The target is a homeobox domain-containing protein from Helobdella robusta.

Target sequence: LKRLRTAFTTAQMNCLEKIFRFRHYLVGERRRELASKLGLTETQVKVWFQNRRTKEKKMADEAAYKNL

Starting antibody Fv, with heavy chain (HC) and light chain (LC) each numbered sequentially: VH: EVQLVESGGGLVQPGGSLRLSCAASGFTLSDYWMHWVRQAPGKGLEWVAYISAGGDSTSYADSVKGRFTISADTSKNTAYLQMNSLRAEDTAVYYCARNLDEDDPVPVFAYWGQGTLVTVSS VL: DIQMTQSPSSLSASVGDRVTITCRASQSIKGALAWYQQKPGKAPKLLIYSDDYLQSGVPSRFSGSGSGTDFTLTISSLQPEDFATYYCQQASISPPTFGQGTKVEIK

Here is the predicted structure of the unmutated complex.
């Protein structure tokens, strides 16, 4: 996989971010259904959620540090 | 058809060792994260260990860390649990389980073997 | 570790009853809750994953609901083959952890 990053359209990004607000983990058929809806591969969706969880943790760690 | 078959359970004295096997068929074992989950008689389920797809990463429950080793042999499509320094509290049915999705760390256990009983008793 | 607490520990119900089992997590799960059914002498069977997504081959009388820390498994019309112990399990934070189980007995 080339760097595991994909250029997502604005519409795809908005949908993914909306779902992430309530669901940090997406697996199985629910992931395949979303991929199909967005015109993405299952791997693209999997990697997006993995990276987004990493970003969320990094943001939380930075916020906690600033409040020391 | 995905199948997992455990073997190697039995009666062993405290301090002893056993090696459990989990023979996989219907899929390539190294494409999936594999787990061992145990259940003491009359008790609930306790996760024991995983080996990641491809075998690069392993992890263990605190209760077994340093005593148990998970491994896989891709040529035999089989996962293993080497159990050393066994204690009475290790008495359980041991299941191997496979994650729902290929190469995904999220542990949703979609497939389980039938289990193999390990009894640690004097 | 995330602690998973199920309620009740056991229940008895009649065929046709609506049965609910609850599961509470010590911290938010956010889309990584699974439910399993286990019959005596058998391995657990995955019923529901991702909080409320029904696994293939599982009867539609089973459903999951809830989010965050509070989750419910519902059997809309209990059948004789539903005699079993049910476990919730979180899959968001290592190590994966299970509830203590809920035994469902048919009257």
């Amino acid at each position: 996989l080339k760097r595991l990053r994909t250029a997502f359209t604005t519409a795809q990004m908005n949908c993914l971010e909306k779902i992430f607000r309530f669901r940090h983990y997406l697996v199985g058929e629910r992931r395949r259904e979303l991929a199909s809806k967005l015109g993405l591969t299952e791997t693209q969706v999997k990697v997006w959620f993995q990276n987004r969880r990493t970003k969320e943790k990094k943001m939380a760690d930075e916020a906690a540090y600033k409040n020391l | 058809e995905v199948q997992l078959v455990e073997s190697g359970g039995g009666l062993v004295q405290p301090g002893g060792s056993l090696r459990l096997s989990c023979a996989a068929s219907g899929f390539t074992l190294s494409d999936y994260w594999m787990h061992w989950v145990r259940q003491a008689p009359g008790k609930g389920l306790e996760w024991v260990a995983y080996i990641s797809a491809g075998g690069d990463s392993t992890s263990y429950a605190d209760s077994v860390k340093g005593r148990f080793t998970i491994s896989a042999d891709t040529s035999k499509n089989t996962a293993y649990l080497q159990m050393n320094s066994l204690r009475a509290e290790d008495t359980a049915v041991y299941y191997c389980a496979r994650n729902l999705d290929e190469d995904d760390p999220v542990p949703v256990f979609a497939y389980w073997g039938q289990g193999t009983l390990v009894t640690v008793s004097s | 570790d995330i602690q998973m607490t199920q309620s009740p520990s056991s229940l008895s119900a009649s065929v046709g009853d609506r049965v609910t089992i609850t599961c509470r997590a010590s911290q938010s799960i956010k889309g990584a809750l699974a439910w399993y059914q286990q019959k005596p002498g058998k391995a657990p069977k995955l019923l529901i994953y991702s909080d409320d997504y029904l696994q293939s081959g599982v009867p539609s009388r089973f459903s999951g609901s809830g989010s965050g820390t509070d989750f419910t498994l519902t059997i809309s019309s209990l059948q004789p083959e539903d005699f079993a112990t049910y476990y919730c399990q979180q899959a968001s934070i290592s190590p994966p952890t299970f509830g203590q189980g809920t035994k469902v007995e048919i009257k």

Every structure and binding outcome here is a computational prediction, and nothing was measured.

## Design 1

HC D101->K / LC Y53->R ranks far worse than the starting design, and the model cannot place it reliably on the target. Originally, HC D101 in CDR-H3 forms salt bridges with target R31 and R32 and a hydrogen bond to the G28 backbone. LC Y53 in CDR-L2 lies against target E29, R30 and E33, hydrogen-bonding to E33. Both substitutions bring positive charge near arginines, so repulsion is a plausible cause. The starting design remains the current lead.

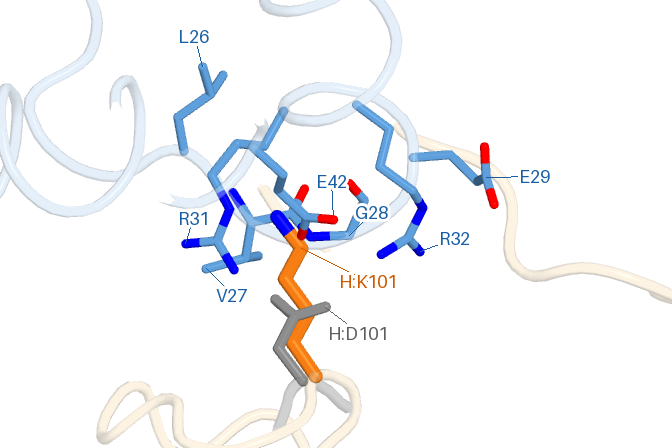
HC D101->K laid onto the earlier pose near target G28, R31, R32 and E42, with the old side chain gray, the new one orange and target residues blue. Throughout, dashed lines are the polar contacts of just the one model drawn; only those that persist from model to model count as bonds in the text.

## Design 2

With LC K30->Y / LC S92->A, predicted affinity rises. In CDR-L1, Y30 keeps the lysine's backbone hydrogen bonds to target H24 and Y25 and its packing against H24, and adds packing against Y25. In CDR-L3, A92 touches target Y25 and hydrogen-bonds through its backbone just as serine did. An aromatic ring probably suits this aromatic loop, although the substitutions are not tested separately. Both are carried forward in the current lead.

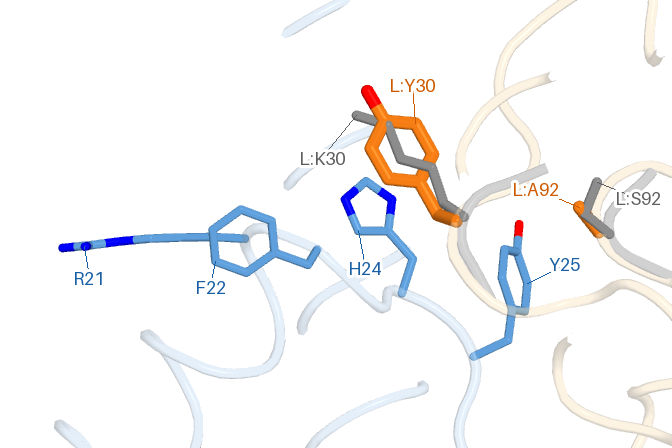
LC K30->Y / LC S92->A beside target F22, H24 and Y25.

## Design 3

HC D103->W / HC D104->S is much less likely to bind, by the model, and yields no dependable complex. In the current lead's CDR-H3, the D103 backbone hydrogen-bonds to target K46, while D104 rests against K46 and pairs with R31. Removing these acids and adding a bulky indole probably fits this basic surface poorly. Neither substitution is kept.

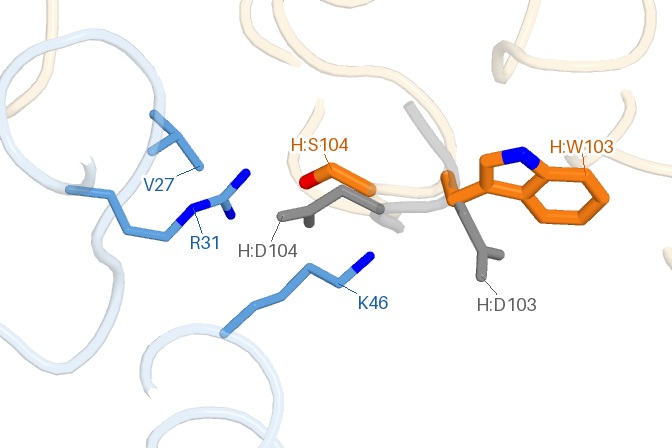
HC D103->W / HC D104->S near target V27, R31 and K46.

## Design 4

The predicted effect of LC D51->T / LC Y53->G is strongly negative, and the binding mode becomes uncertain. Threonine cannot reproduce the salt bridge from LC D51 to target R23, and glycine has no side chain to cover target E29, R30 and E33. Either loss could undermine CDR-L2. The current lead stands.

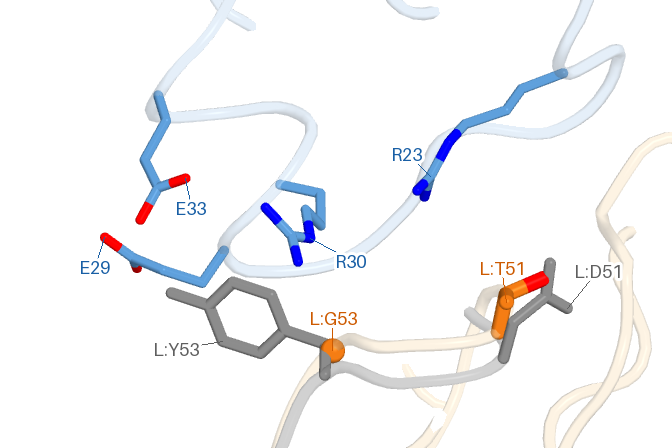
LC D51->T / LC Y53->G with target R23, E29, R30 and E33.

## Design 5

LC G31->A / LC D51->E ranks worse and is dropped. LC A31 presses against target R23, which glycine only grazed, and LC E51 preserves the salt bridge to R23, now joined by LC D52. However, LC Y30 loses its backbone hydrogen bonds to target H24 and Y25, and LC S50 no longer nestles against target R30. Even small additions of bulk may displace these closely fitted loops.

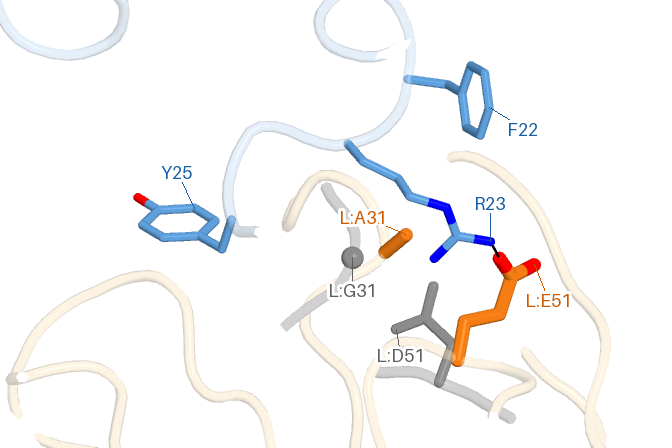
LC G31->A / LC D51->E beside target F22, R23 and Y25.

## Design 6

Predicted affinity falls sharply with LC A32->F / LC S50->M, for which no trustworthy pose emerges. In the current lead, LC A32 sits against target Y25, and LC S50 lies against target R30 with backbone hydrogen bonds to R23 and R30. Such small residues already reach the target, which suggests little room for larger ones. Both are retained.

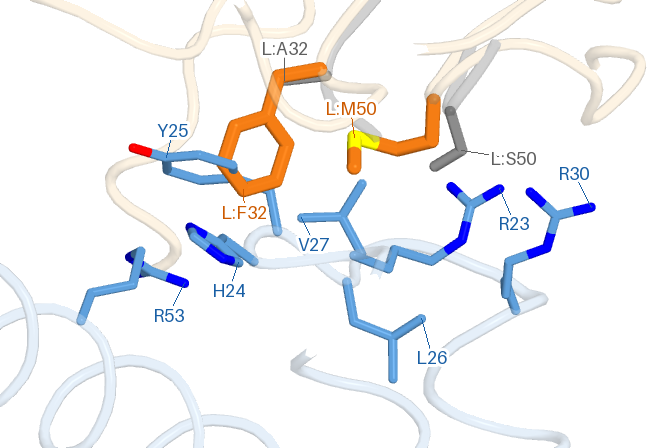
LC A32->F / LC S50->M laid onto the earlier pose near target R23, Y25 and R30.

## Design 7

HC P105->D / LC P96->A is more likely to bind, by the model. The CDR-H3 proline only brushed target Q50, whereas the aspartate forms a salt bridge with target R53. LC position 96 in CDR-L3 makes no lasting target contact with either residue. The new charge pair is the most visible explanation, but removing either proline could also change loop shape. This design becomes the current lead.

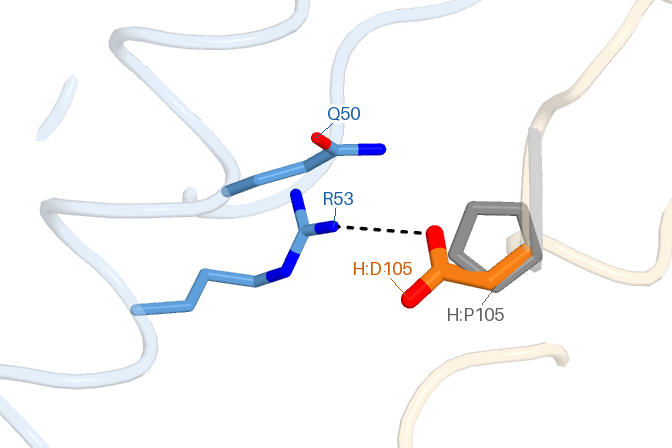
HC P105->D near target Q50 and R53.

## Design 8

For LC Y30->R / LC A92->S, the predicted effect is negative. In the current lead, LC Y30 spans target F22 through Y25. Arginine keeps the backbone hydrogen bonds and adds a hydrogen bond to H24, but its packing shrinks to H24 alone. LC G31 also loses the backbone hydrogen bond it now makes to target R23, while HC V106 gains contact with target Y25. Contacts at LC position 92 are unchanged, so reduced coverage of the loop is the likelier cause. The pair is discarded.

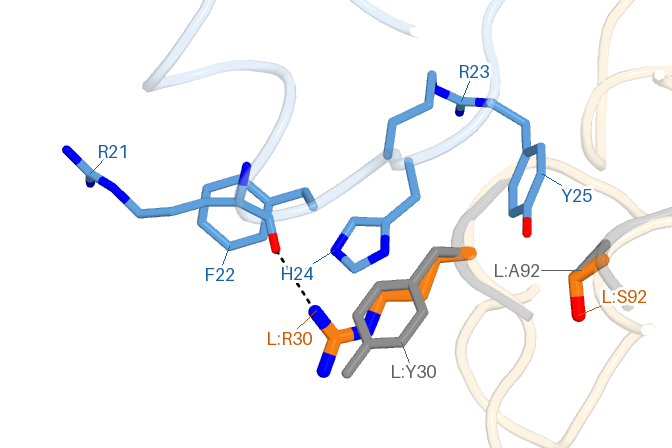
LC Y30->R / LC A92->S along target R21 through Y25.

## Design 9

LC Y30->F / LC A91->D lowers predicted affinity and is not adopted. LC F30 holds the backbone hydrogen bonds but packs only against target H24, and the bond from LC G31 to target R23 disappears. LC D91 in CDR-L3, like the alanine, scarcely reaches target Y25. The missing hydroxyl or the new, apparently unpaired charge could be responsible.

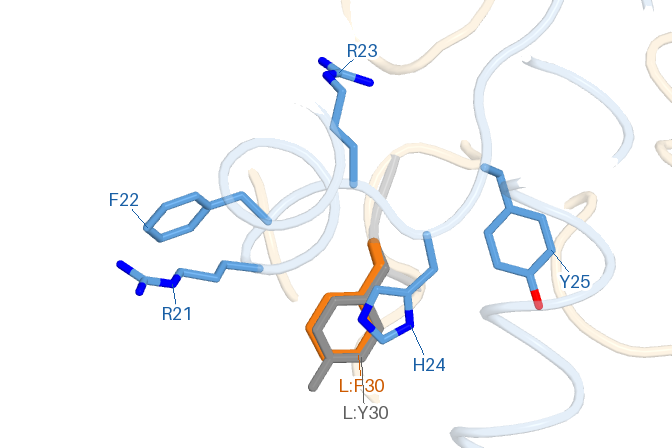
LC Y30->F along target R21 through Y25.

## Design 10

HC D101->E / LC Y49->I ranks worse than the current lead, which stands. HC E101 keeps the salt bridge to target R31 and touches K46, but gives up R32 and the G28 backbone. At framework position LC 49, isoleucine retains contact with target V27, losing the tyrosine's contact with G28 and hydrogen bond to the E29 backbone. CDR-H3 gains hydrogen bonds to target K46 and Q50, but HC L100 leaves G28 and HC D103 loses its bonds to K46, including a salt bridge. The new contacts apparently do not compensate.

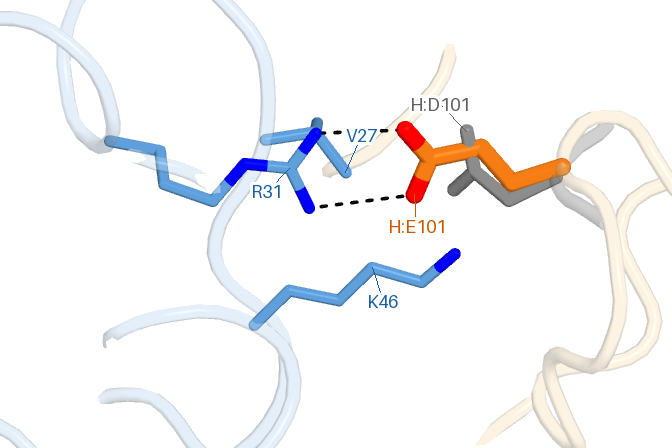
HC D101->E, with the old binder laid onto the new pose, near target V27, R31 and K46.

## Design 11

With HC D105->Y / LC G31->Y, binding is far less likely, by the model, and the complex is poorly defined. Tyrosine at HC 105 removes the charge that pairs with target R53. At LC 31, it puts a large ring where glycine approaches closely enough for a backbone hydrogen bond to target R23, so crowding is plausible. Neither is carried forward.

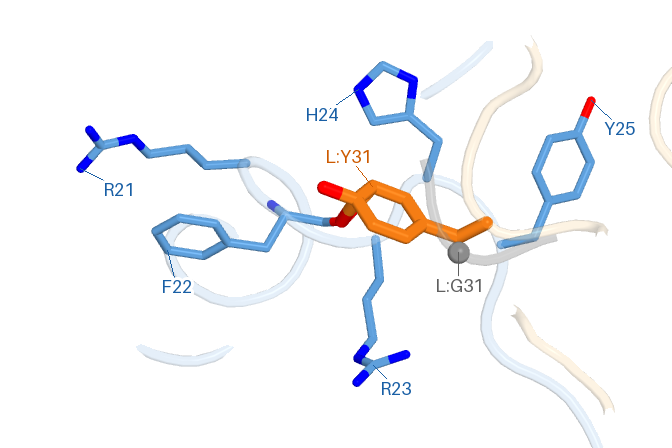
LC G31->Y beside target R21 through Y25.

## Design 12

HC V106->W / LC D51->N causes a large fall in predicted affinity and is set aside. The CDR-H3 tryptophan extends the valine's contact with target V27 to Y25, while LC N51 loses the salt bridge to target R23. LC S50 and D52 pick up R23, and HC D104 pairs with target R53. However, HC L100 and D101 both lose target G28, and D101 also loses R32. The larger ring may shift CDR-H3, though the lost charge could matter as much.

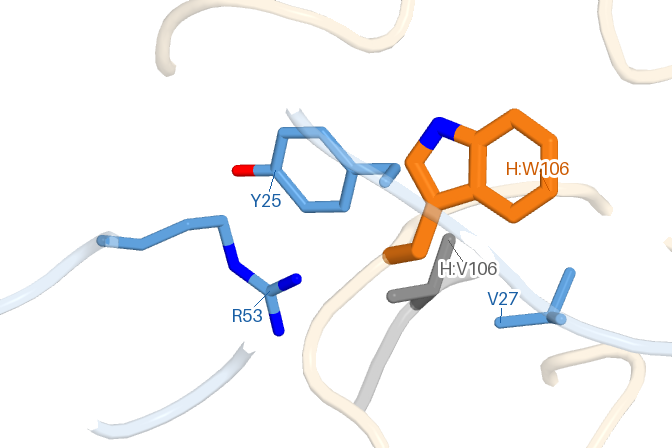
HC V106->W near target Y25, V27 and R53.

## Design 13

HC D101->Q / LC Y49->K ranks far worse, with no reliable binding geometry. Glutamine cannot form the aspartate's salt bridges to target R31 and R32. Lysine replaces the ring covering target V27 and G28 with a flexible, charged chain, probably a poor match for that small nonpolar patch. The current lead is unchanged.

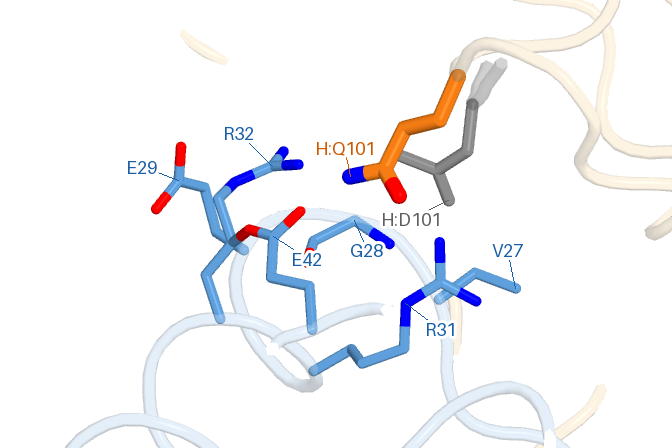
HC D101->Q laid onto the earlier pose near target G28, R31, R32 and E42.

## Design 14

The predicted effect of HC D101->E / LC A92->D is strongly negative, and both are dropped. Here HC E101 pairs with target R32 and touches G28, but loses R31 and the G28 hydrogen bond and lies near the like-charged E42. LC D92 keeps the alanine's contacts with target Y25. HC V106 gains Y25, but LC Y30 stops packing there, HC L100 leaves target G28, and HC D103 loses its salt bridge to target K46. As in design 10, glutamate seems too long to engage R31 and R32 together.

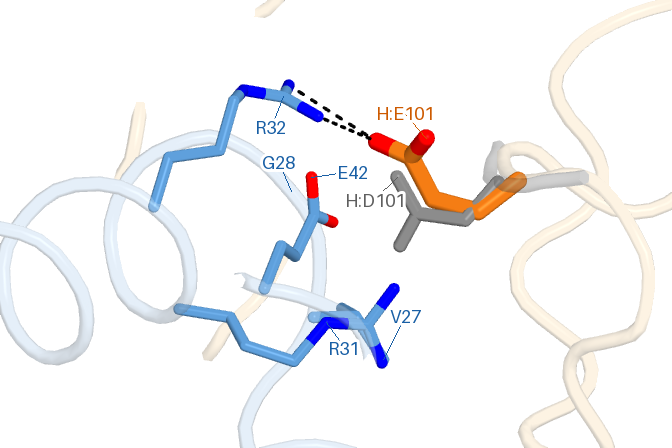
HC D101->E near target G28, R31, R32 and E42.

## Design 15

Predicted affinity falls steeply for HC D101->N / HC V108->L, leaving the current lead in place. HC N101 preserves the hydrogen bond to the target G28 backbone, but offers only a hydrogen bond to R31 in place of the salt bridges. HC L108 in CDR-H3 contacts target V27 more fully than valine did. Meanwhile, HC D104 slips from target K46 and LC G31 loses its bond to target R23. Asparagine nearly matches aspartate in shape, which suggests that charge matters here, though the leucine may contribute.

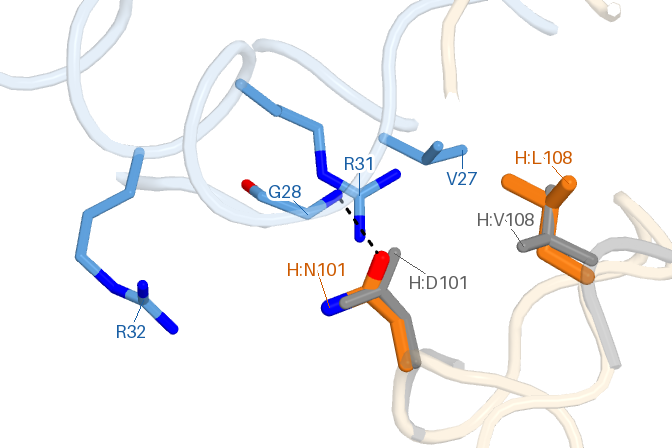
HC D101->N / HC V108->L with target V27, G28, R31 and R32.

## Design 16

HC L100->I / LC Y30->F ranks about level with the current lead and does not replace it. The isoleucine in CDR-H3 contacts target V27 instead of G28. LC F30 reproduces the tyrosine's backbone hydrogen bonds and its packing from target F22 through Y25. The hydroxyl therefore appears dispensable in this setting, which points toward LC A91->D as the liability in design 9.

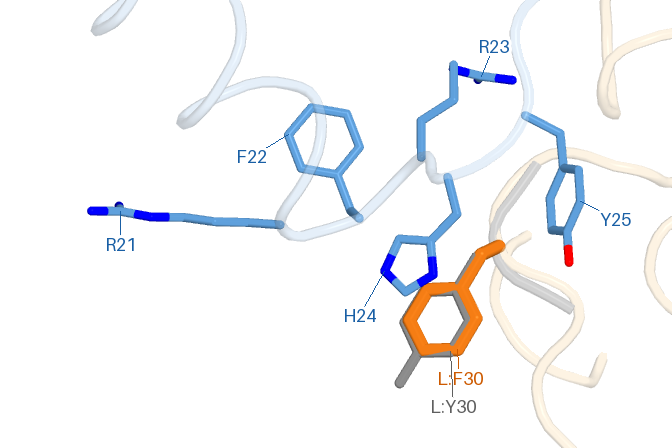
LC Y30->F beside target R21 through Y25.

## Design 17

HC E102->D / LC Y30->K is less likely to bind, by the model, and is not kept. Either acid at HC 102 in CDR-H3 makes only marginal contact with target K46. LC K30 retains the backbone hydrogen bonds, but its packing narrows to target H24. LC D52 gains a salt bridge to target R23 as LC G31 loses its hydrogen bond there. The pattern echoes design 8 and supports a preference for an aromatic ring at LC 30.

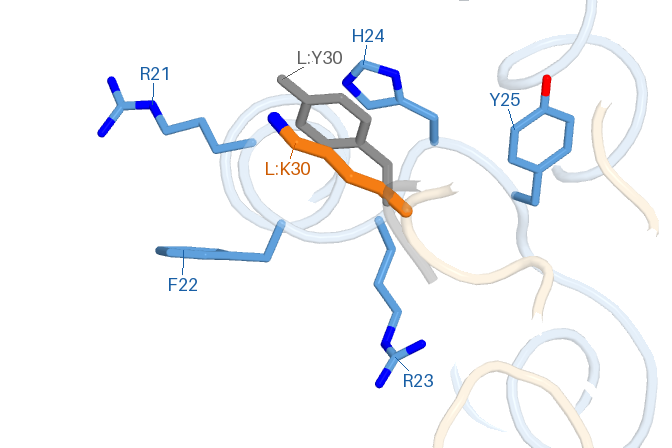
LC Y30->K along target R21 through Y25.

## Design 18

LC D52->Y / LC Y53->L ranks far worse and is discarded. LC Y52 trades a salt bridge to target R30 for a hydrogen bond. LC L53 hardly reaches R30 and loses target E29 and E33. The disruption spreads: LC S50 loses its backbone bond to R30, LC Y30 leaves target F22, and HC L100 leaves target G28. The acid and ring together probably seat CDR-L2 against this helix.

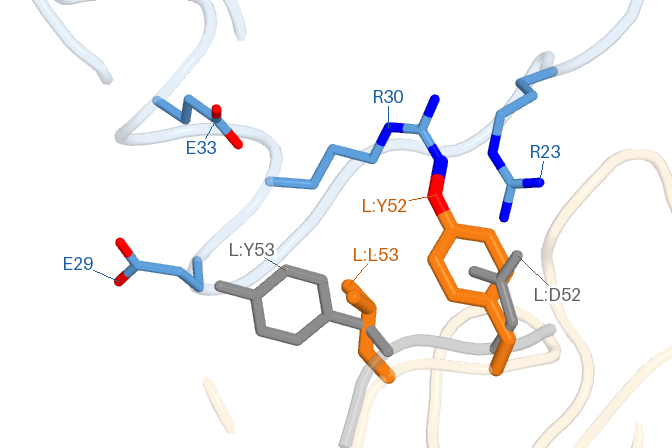
LC D52->Y / LC Y53->L with target R23, E29, R30 and E33.

## Final design and target preferences

Design 7 is the best overall. It carries HC P105->D / LC K30->Y / LC S92->A / LC P96->A, ranks far better than the starting design and has a confidently predicted interface.

Final sequence: VH: EVQLVESGGGLVQPGGSLRLSCAASGFTLSDYWMHWVRQAPGKGLEWVAYISAGGDSTSYADSVKGRFTISADTSKNTAYLQMNSLRAEDTAVYYCARNLDEDDDVPVFAYWGQGTLVTVSS VL: DIQMTQSPSSLSASVGDRVTITCRASQSIYGALAWYQQKPGKAPKLLIYSDDYLQSGVPSRFSGSGSGTDFTLTISSLQPEDFATYYCQQAAISPATFGQGTKVEIK

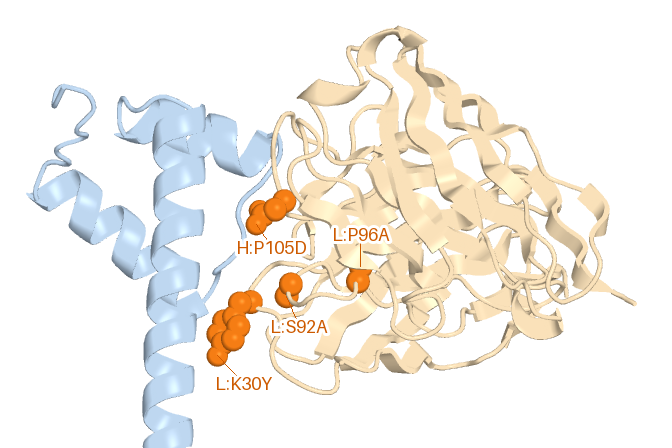
The whole final complex, with the target pale blue, the binder pale orange and side chains that differ from the start as orange spheres.

The predictions favor aspartates facing the target's basic residues: HC D101 at R31 and R32, HC D103 at K46, HC D104 at R31, HC D105 at R53, LC D51 at R23 and LC D52 at R30. HC D101 has the most evidence, since every design that lengthens, neutralizes or reverses it ranks worse.

They also favor an aromatic ring at LC 30 over target F22 through Y25, and tyrosines at LC 49 and 53 against target V27 through R30 and E33. Aliphatic residues at HC 100 and 106 cover target G28 and V27, while small residues at LC 31, 32, 50 and 92 allow a close approach to target R23, Y25 and R30.

Because substitutions were tested in pairs, these individual preferences are inferences. The predictions argue against positive charge near the target's arginines, extra bulk at closely fitted positions, acids at LC 91 or 92 with no charged partner, and new contacts gained at the expense of existing salt bridges and backbone hydrogen bonds.